# Substitution analysis of a nanobody against a DUF3168 domain-containing protein

The target is a DUF3168 domain-containing protein from Burkholderiales.

Target sequence: MSMESDLSTLLKTVCPRTFPDVADIGTAPPFIAWQLLGGESLRALDNTALDKRNSYVQVSVYSLTRAESLAKIRAAEEAMCASHAFTCTPMGEPLATYEPDTKLYGAIQRFSIWAAR

Starting nanobody, numbered sequentially along the chain: QVQLQESGGGLVQAGGSLRLSCAKSGRGGSLEQMGWFRQAPGKEREFVAAIRWKSGSTNYADSVKGRFTILRDKGMNTAYLQMNSLEPEDTAVYYCAAIVWDSSTQQYEMFWGQGTQVTVSS

Predicted structure:
Amino acid sequence: MSMESDLSTLLKTVCPRTFPDVADIGTAPPFIAWQLLGGESLRALDNTALDKRNSYVQVSVYSLTRAESLAKIRAAEEAMCASHAFTCTPMGEPLATYEPDTKLYGAIQRFSIWAAR
Amino acid sequence: QVQLQESGGGLVQAGGSLRLSCAKSGRGGSLEQMGWFRQAPGKEREFVAAIRWKSGSTNYADSVKGRFTILRDKGMNTAYLQMNSLEPEDTAVYYCAAIVWDSSTQQYEMFWGQGTQVTVSS
């Protein structure tokens, strides 16, 4: 089972409308988008694979209200950090945004995830 | 911070043997792998041998296979490099390296020893 699959499944417990990269235009809020931002590339001393892979992940929650976007990104953080499927560390507190074209309140947070290859 | 304590280098005649050791000390982290690299004057540093800490699985550079053996003592957090049938071409500074999983920072980290001179005379 991949880290991406585990993450998607987990985030859907916080918000059923969860998508990789972007949600379709017109998606009803609230929704979550997540995207891979790379990660630390580390190989074993003999240049073979280590047991774990690192991924940097951005999670974005969009909602009609500031309060809901913050509540859901915080719930996402708690779920991700409590998961046994991978090891997740937040890379900062959520960034609050407003999307004028859609009139949605965003909450964006980045995470470092180590998971089995 | 993790530190690696190296020992066992020196001068030896061709055909002789040496054993290097490398001990992990310091708080935190669990060993994932230990191994050695070496660097001869005027050459780039090259991989010699490594051992995965949990499984004991080993890997060797082609130039040392059959002559060098890497071993671990899990209780002492120490790796050993048994170097047999030494040749003048084995003359180098040998550097211990370790990969550690640090559960407090949730990441792999790599550490290097200070290096140990091995000189093989003909």

All structures and effects described here are computational predictions, and none has been confirmed by experiment.

## 1. Y108->L

With Y108->L in CDR3, predicted binding is improved. The tyrosine packs against target L50, K52 and W114 and hydrogen-bonds to the K52 backbone. Leucine gives up that bond but keeps the packing and adds target L42, while binder W101 gains contact with target T87. Nonpolar contact here appears to make up for the lost bond. This design becomes the parent sequence.

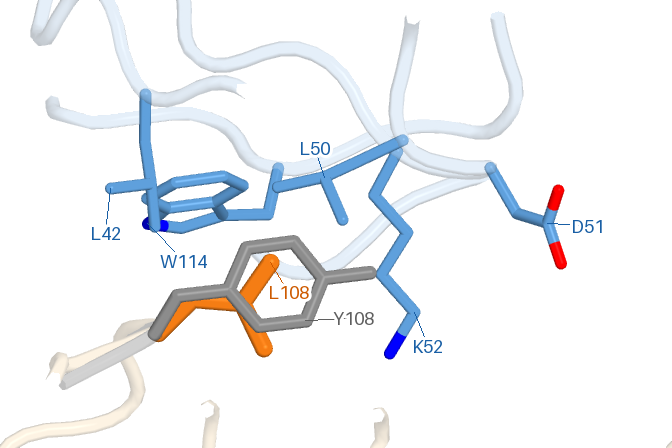
Y108->L beside target L42, L50, D51, K52 and W114, with the old side chain in gray, the new one in orange and the target's residues in blue. Throughout, dashed lines are the polar contacts of just the one model drawn; a bond that most other predictions lack is treated as absent in the text.

## 2. M34->E + R52->Q + E109->D

The combination M34->E + R52->Q + E109->D is expected to hurt binding. In CDR2, binder R52 hydrogen-bonds to target T48 and the A49 backbone and forms a salt bridge with D51, whereas the shorter, neutral glutamine holds no stable contact. Positions 34 and 109 only graze the target before and after. Loss of the arginine's network is the likeliest cause, though it is not tested separately, and the parent sequence stays.

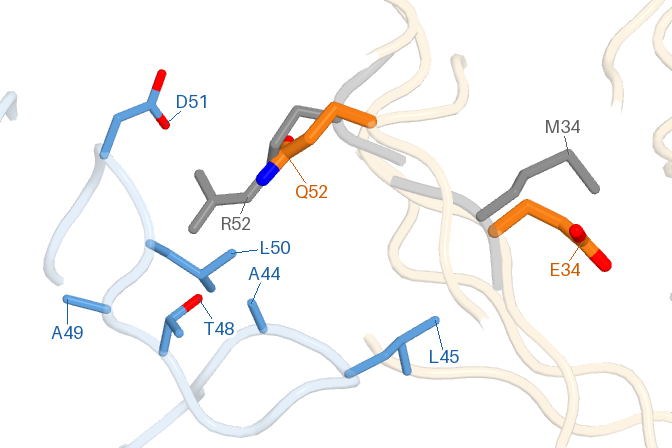
R52->Q + M34->E, shown with target A44, L45, T48, A49, L50 and D51.

## 3. R52->Q + A97->V

R52->Q + A97->V is predicted to impair binding severely. No reliable complex emerges, so the new contacts are unknown. Besides removing the arginine again, the design enlarges A97, a CDR3 residue that packs on target L45. A branched valine may fit poorly there, but the two effects cannot be separated. Neither substitution is kept.

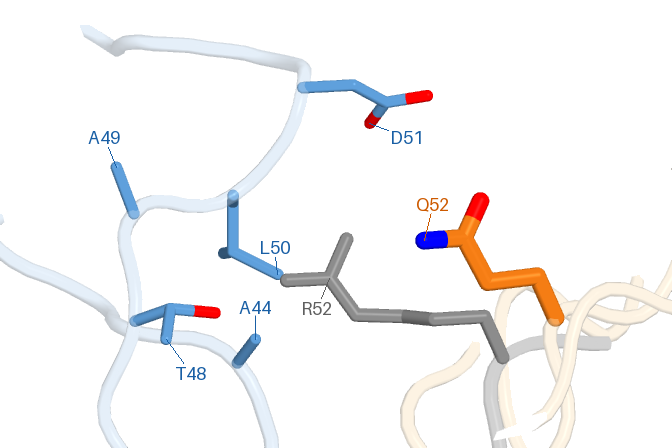
R52->Q near target A44, T48, A49, L50 and D51.

## 4. R52->E + I99->L

Predicted binding is greatly reduced by R52->E + I99->L, and the nanobody cannot be placed with confidence. Glutamate puts a negative charge where binder R52 pairs with target D51, which could turn attraction into repulsion. Leucine preserves the hydrophobicity of I99 in CDR3 but changes the shape presented to target A44, L45 and L50. Either could contribute, and both are dropped.

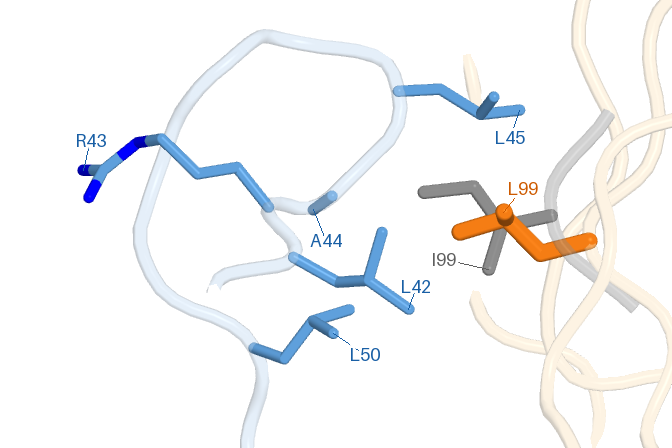
I99->L with target L42, R43, A44, L45 and L50.

## 5. Q106->V + Q107->R

The CDR3 pair Q106->V + Q107->R is expected to help binding. In the parent sequence, Q106 packs on target T87 and Q107 on target W114. V106 instead makes a backbone hydrogen bond to W114, while R107 keeps the W114 packing and adds a salt bridge to target E40. Binder E32 also gains a salt bridge to target K52, although W101 loses T87.

The new charge pairs may explain the gain, and β-branched valine may favor an extended backbone beside the target strand. Glutamine makes the same backbone bond in the starting design, however, so valine is not required for it. Both substitutions are carried forward.

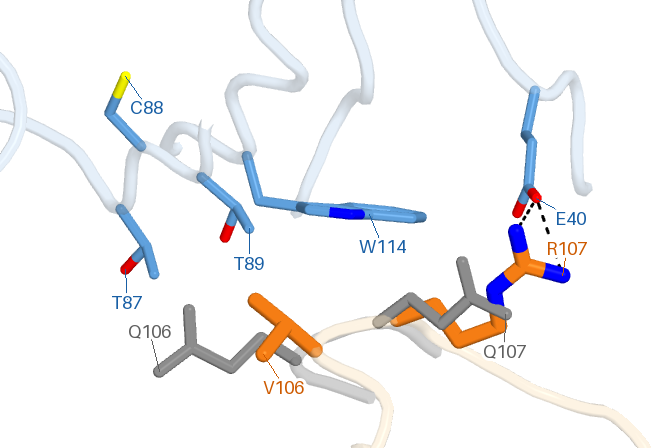
Q106->V + Q107->R alongside target E40, T87, C88, T89 and W114.

## 6. L108->N

L108->N reduces predicted binding. In the current parent sequence, L108 packs on target L42 and W114, and asparagine retains only W114. Because this substitution stands alone, it gives direct evidence about the position: a small polar amide seems a poor match for these nonpolar neighbors. Leucine is retained.

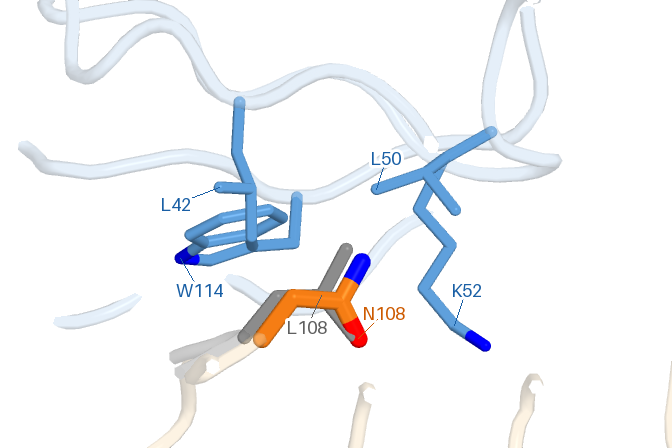
L108->N among target L42, L50, K52 and W114.

## 7. E32->T + W101->Y

For E32->T + W101->Y, predicted binding is sharply reduced, and the modelled placement is too uncertain to interpret. E32 in CDR1 has mixed surroundings, pairing with target K52 while lying near the like charge of D51, and threonine would remove both interactions. W101 in CDR3 packs on target K52 and W114, which the smaller tyrosine ring may cover less well. The cause remains unresolved, and the parent sequence stands.

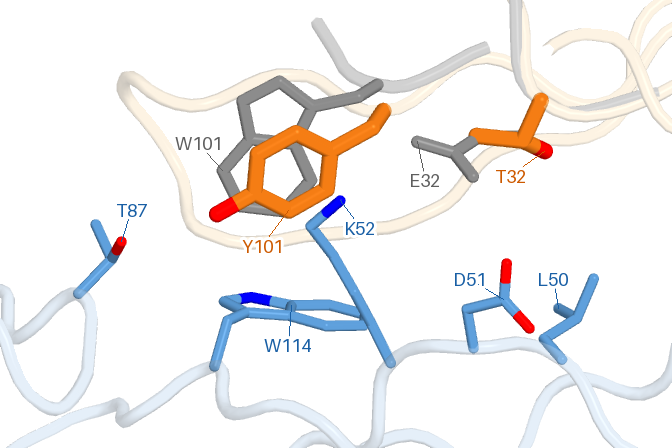
W101->Y + E32->T laid onto the earlier design's pose, with target L50, D51, K52, T87 and W114.

## 8. R52->Y

On its own, R52->Y is predicted to impair binding. Tyrosine preserves the hydrogen bond to the target A49 backbone but loses both the bond to T48 and the salt bridge with D51. Arginine's flexible, charged side chain can donate several hydrogen bonds at once, which a single hydroxyl on a rigid ring apparently cannot replace. R52 stays.

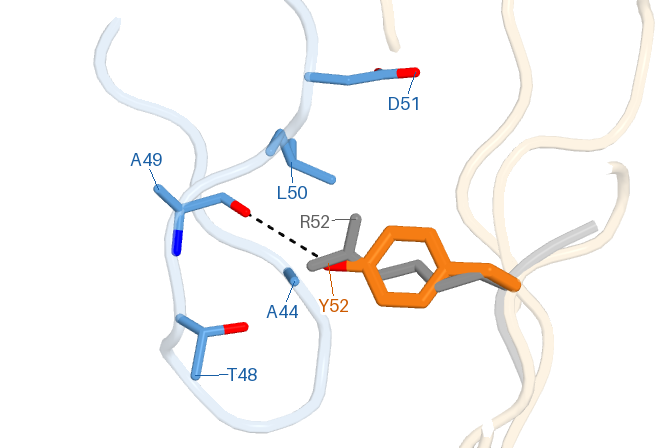
R52->Y facing target A44, T48, A49, L50 and D51.

## 9. L108->T + E109->N

L108->T + E109->N is expected to hurt binding considerably. Threonine still packs on target L42 and W114, and position 109 loses only a marginal contact with L42. Threonine offers less nonpolar surface than leucine, but the contacts do not explain so large a decline. The design is set aside.

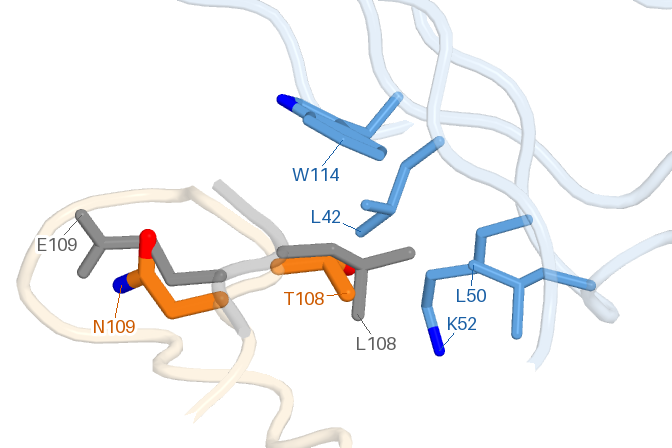
L108->T + E109->N with target L42, L50, K52 and W114.

## 10. A97->R + L108->Y

Predicted binding is improved by A97->R + L108->Y. Like alanine, R97 packs on target L45, presumably through its aliphatic stem. The restored Y108 keeps leucine's contacts with target L42 and W114, adds L50 and K52, and hydrogen-bonds to the backbone of D51 and K52. Meanwhile, binder E32 loses its salt bridge, I99 loses target L50, and M110 loses target L45.

Tyrosine now reaches more of the target than in the starting design, so the preference for leucine in design 1 may depend on the surrounding residues. Neither substitution can be credited alone, and both enter the parent sequence.

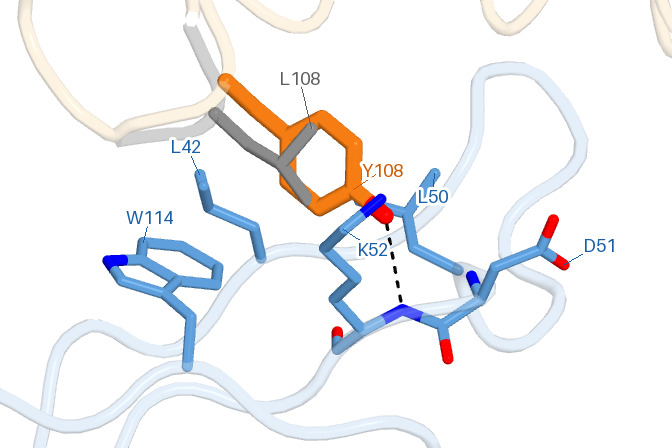
L108->Y next to target L42, L50, D51, K52 and W114.

## 11. E32->V + T105->N + M110->F

E32->V + T105->N + M110->F is predicted to improve binding. V32 removes a negative charge near target D51 and lightly brushes L50. In CDR3, M110 only skims target L42 and R43, whereas F110 packs on L42 and L45. Position 105 has no persistent contact as either residue.

Binder V106 also gains packing on target W114, while binder R52 loses its salt bridge to D51 but keeps its hydrogen bonds. Better coverage of the leucines and relief of charge repulsion plausibly outweigh that loss. All three substitutions are carried forward.

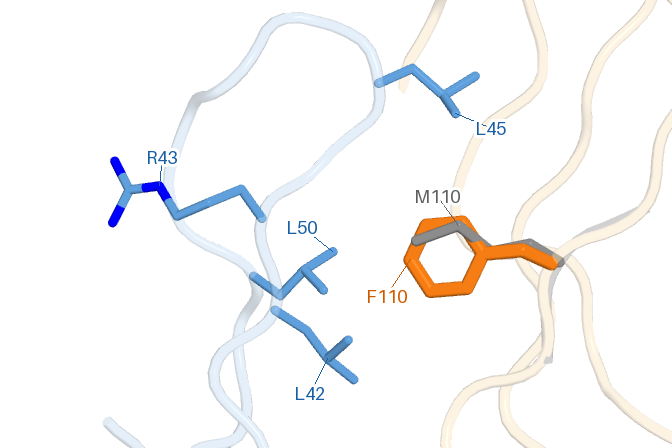
M110->F beside target L42, R43, L45 and L50.

## 12. R52->T + W101->E

With R52->T + W101->E, predicted binding is strongly reduced. The short threonine loses the hydrogen bonds to target T48 and A49. E101 forms a salt bridge with target K52 but gives up the tryptophan's packing on K52 and W114. Nearby CDR3 contacts also shift: N105 and R107 gain interactions, while V106 loses its backbone bond to W114 and Y108 loses contact with L42 and its bond to D51. The new charge pair seems insufficient compensation, and the parent sequence is kept.

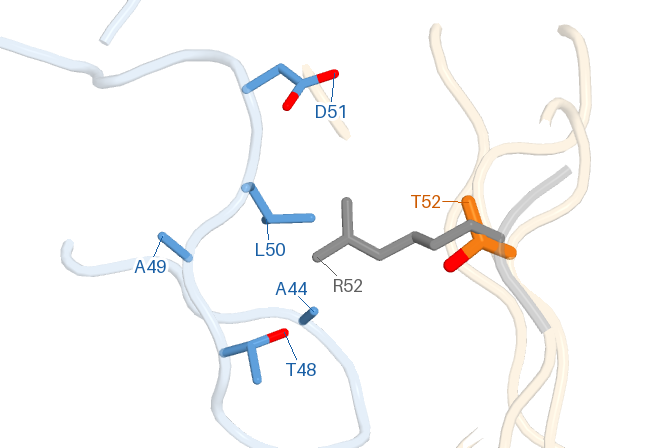
R52->T with target A44, T48, A49, L50 and D51.

## 13. R52->H + I99->W + V106->G

R52->H + I99->W + V106->G is expected to hurt binding badly, and it yields no dependable model of the complex. Histidine lacks arginine's reach toward target T48 and A49, and tryptophan may crowd A44 and L45. Glycine removes the side chain that packs on target T87 and W114 and could loosen CDR3. Their separate contributions are unknown, and none is adopted.

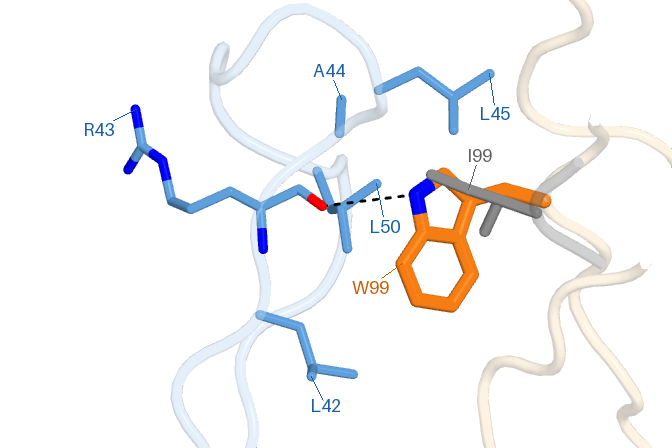
I99->W near target L42, R43, A44, L45 and L50.

## 14. G35->D + I99->Y

A large reduction in predicted binding follows G35->D + I99->Y, with the binding mode left uncertain. G35 in CDR1 lies at the edge of contact with target L45, so aspartate would introduce bulk and charge beside a hydrophobic side chain. Tyrosine may also fit poorly where I99 meets target A44 and L45. The parent sequence remains in place.

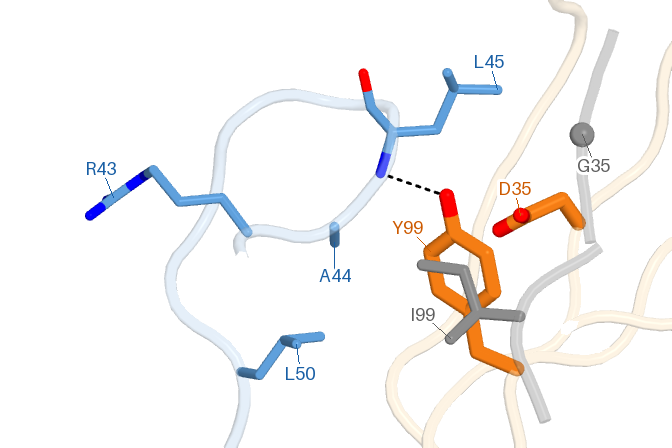
I99->Y + G35->D, shown with target R43, A44, L45 and L50.

## 15. Q33->F + R52->F

Q33->F + R52->F is predicted to impair binding heavily and gives no trustworthy arrangement of the two proteins. Q33 in CDR1 both packs on target L45 and hydrogen-bonds to its backbone, while binder R52 bonds to T48 and A49. Phenylalanine side chains can make none of these hydrogen bonds, which suggests that hydrophobic bulk alone does not satisfy this loop. Both substitutions are discarded.

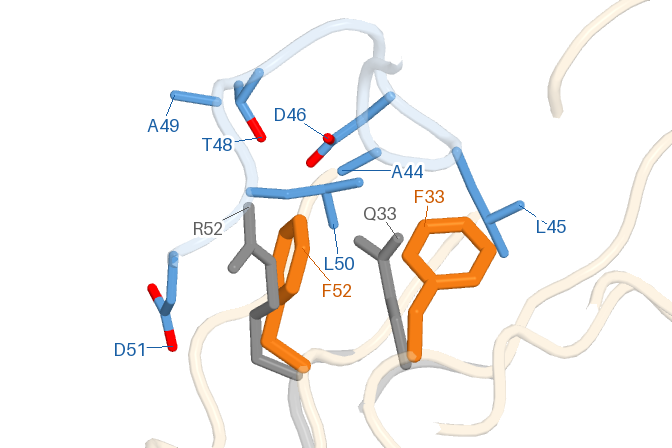
R52->F + Q33->F laid onto the earlier design's pose, with target A44, L45, D46, T48, A49, L50 and D51.

## 16. Y108->K + F110->D

Under Y108->K + F110->D, predicted binding is markedly reduced, and no well-defined complex is obtained. Charged side chains replace two rings that together cover target L42, L45, L50, K52 and W114. Burying charge against this largely nonpolar surface is probably costly, and lysine could also be repelled by target K52. The parent sequence is retained.

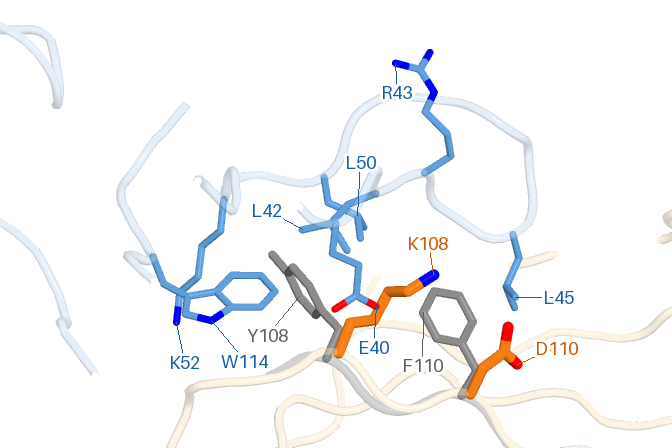
Y108->K + F110->D among target E40, L42, R43, L45, L50, K52 and W114.

## What the target favors in a binder

Design 11 is the best overall, with a confidently modelled interface and predicted binding greatly improved over the start. It carries E32->V + A97->R + T105->N + Q106->V + Q107->R + M110->F, with position 108 back at tyrosine.

Final sequence: QVQLQESGGGLVQAGGSLRLSCAKSGRGGSLVQMGWFRQAPGKEREFVAAIRWKSGSTNYADSVKGRFTILRDKGMNTAYLQMNSLEPEDTAVYYCRAIVWDSSNVRYEFFWGQGTQVTVSS

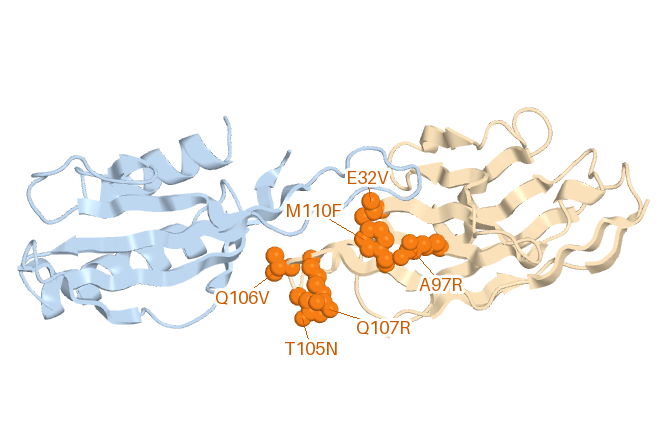
The whole final complex, with the target in pale blue, the binder in pale orange and the side chains that differ from the start as orange spheres.

The predictions favor a binder that encloses target L45 with nonpolar surface. Framework residues F37 and F47 provide it together with Q33, A50, R97, I99 and F110. The polar groups of the same target loop call for hydrogen-bond partners: binder Q33 for the L45 backbone, N59 for D46, and R52 for T48 and the A49 backbone. Every design that replaces binder R52 has reduced predicted binding, although only the tyrosine substitution is tested alone.

Around target L42, L50, K52 and W114, the predictions favor large hydrophobic side chains, with tryptophan at binder position 101 and leucine or tyrosine at 108, the latter also bonding to the target backbone. V106 packs on target T87 and W114 and adds a backbone hydrogen bond. Salt bridges appear less important, since those made along the way by binder E32, R52 and R107 are all absent from the final interface.

The predictions argue against losing binder R52 and against small polar residues at 108. On the weaker evidence of combined substitutions, they also disfavor replacing Q33, I99 or W101, and placing charge at binder positions 35, 108 or 110.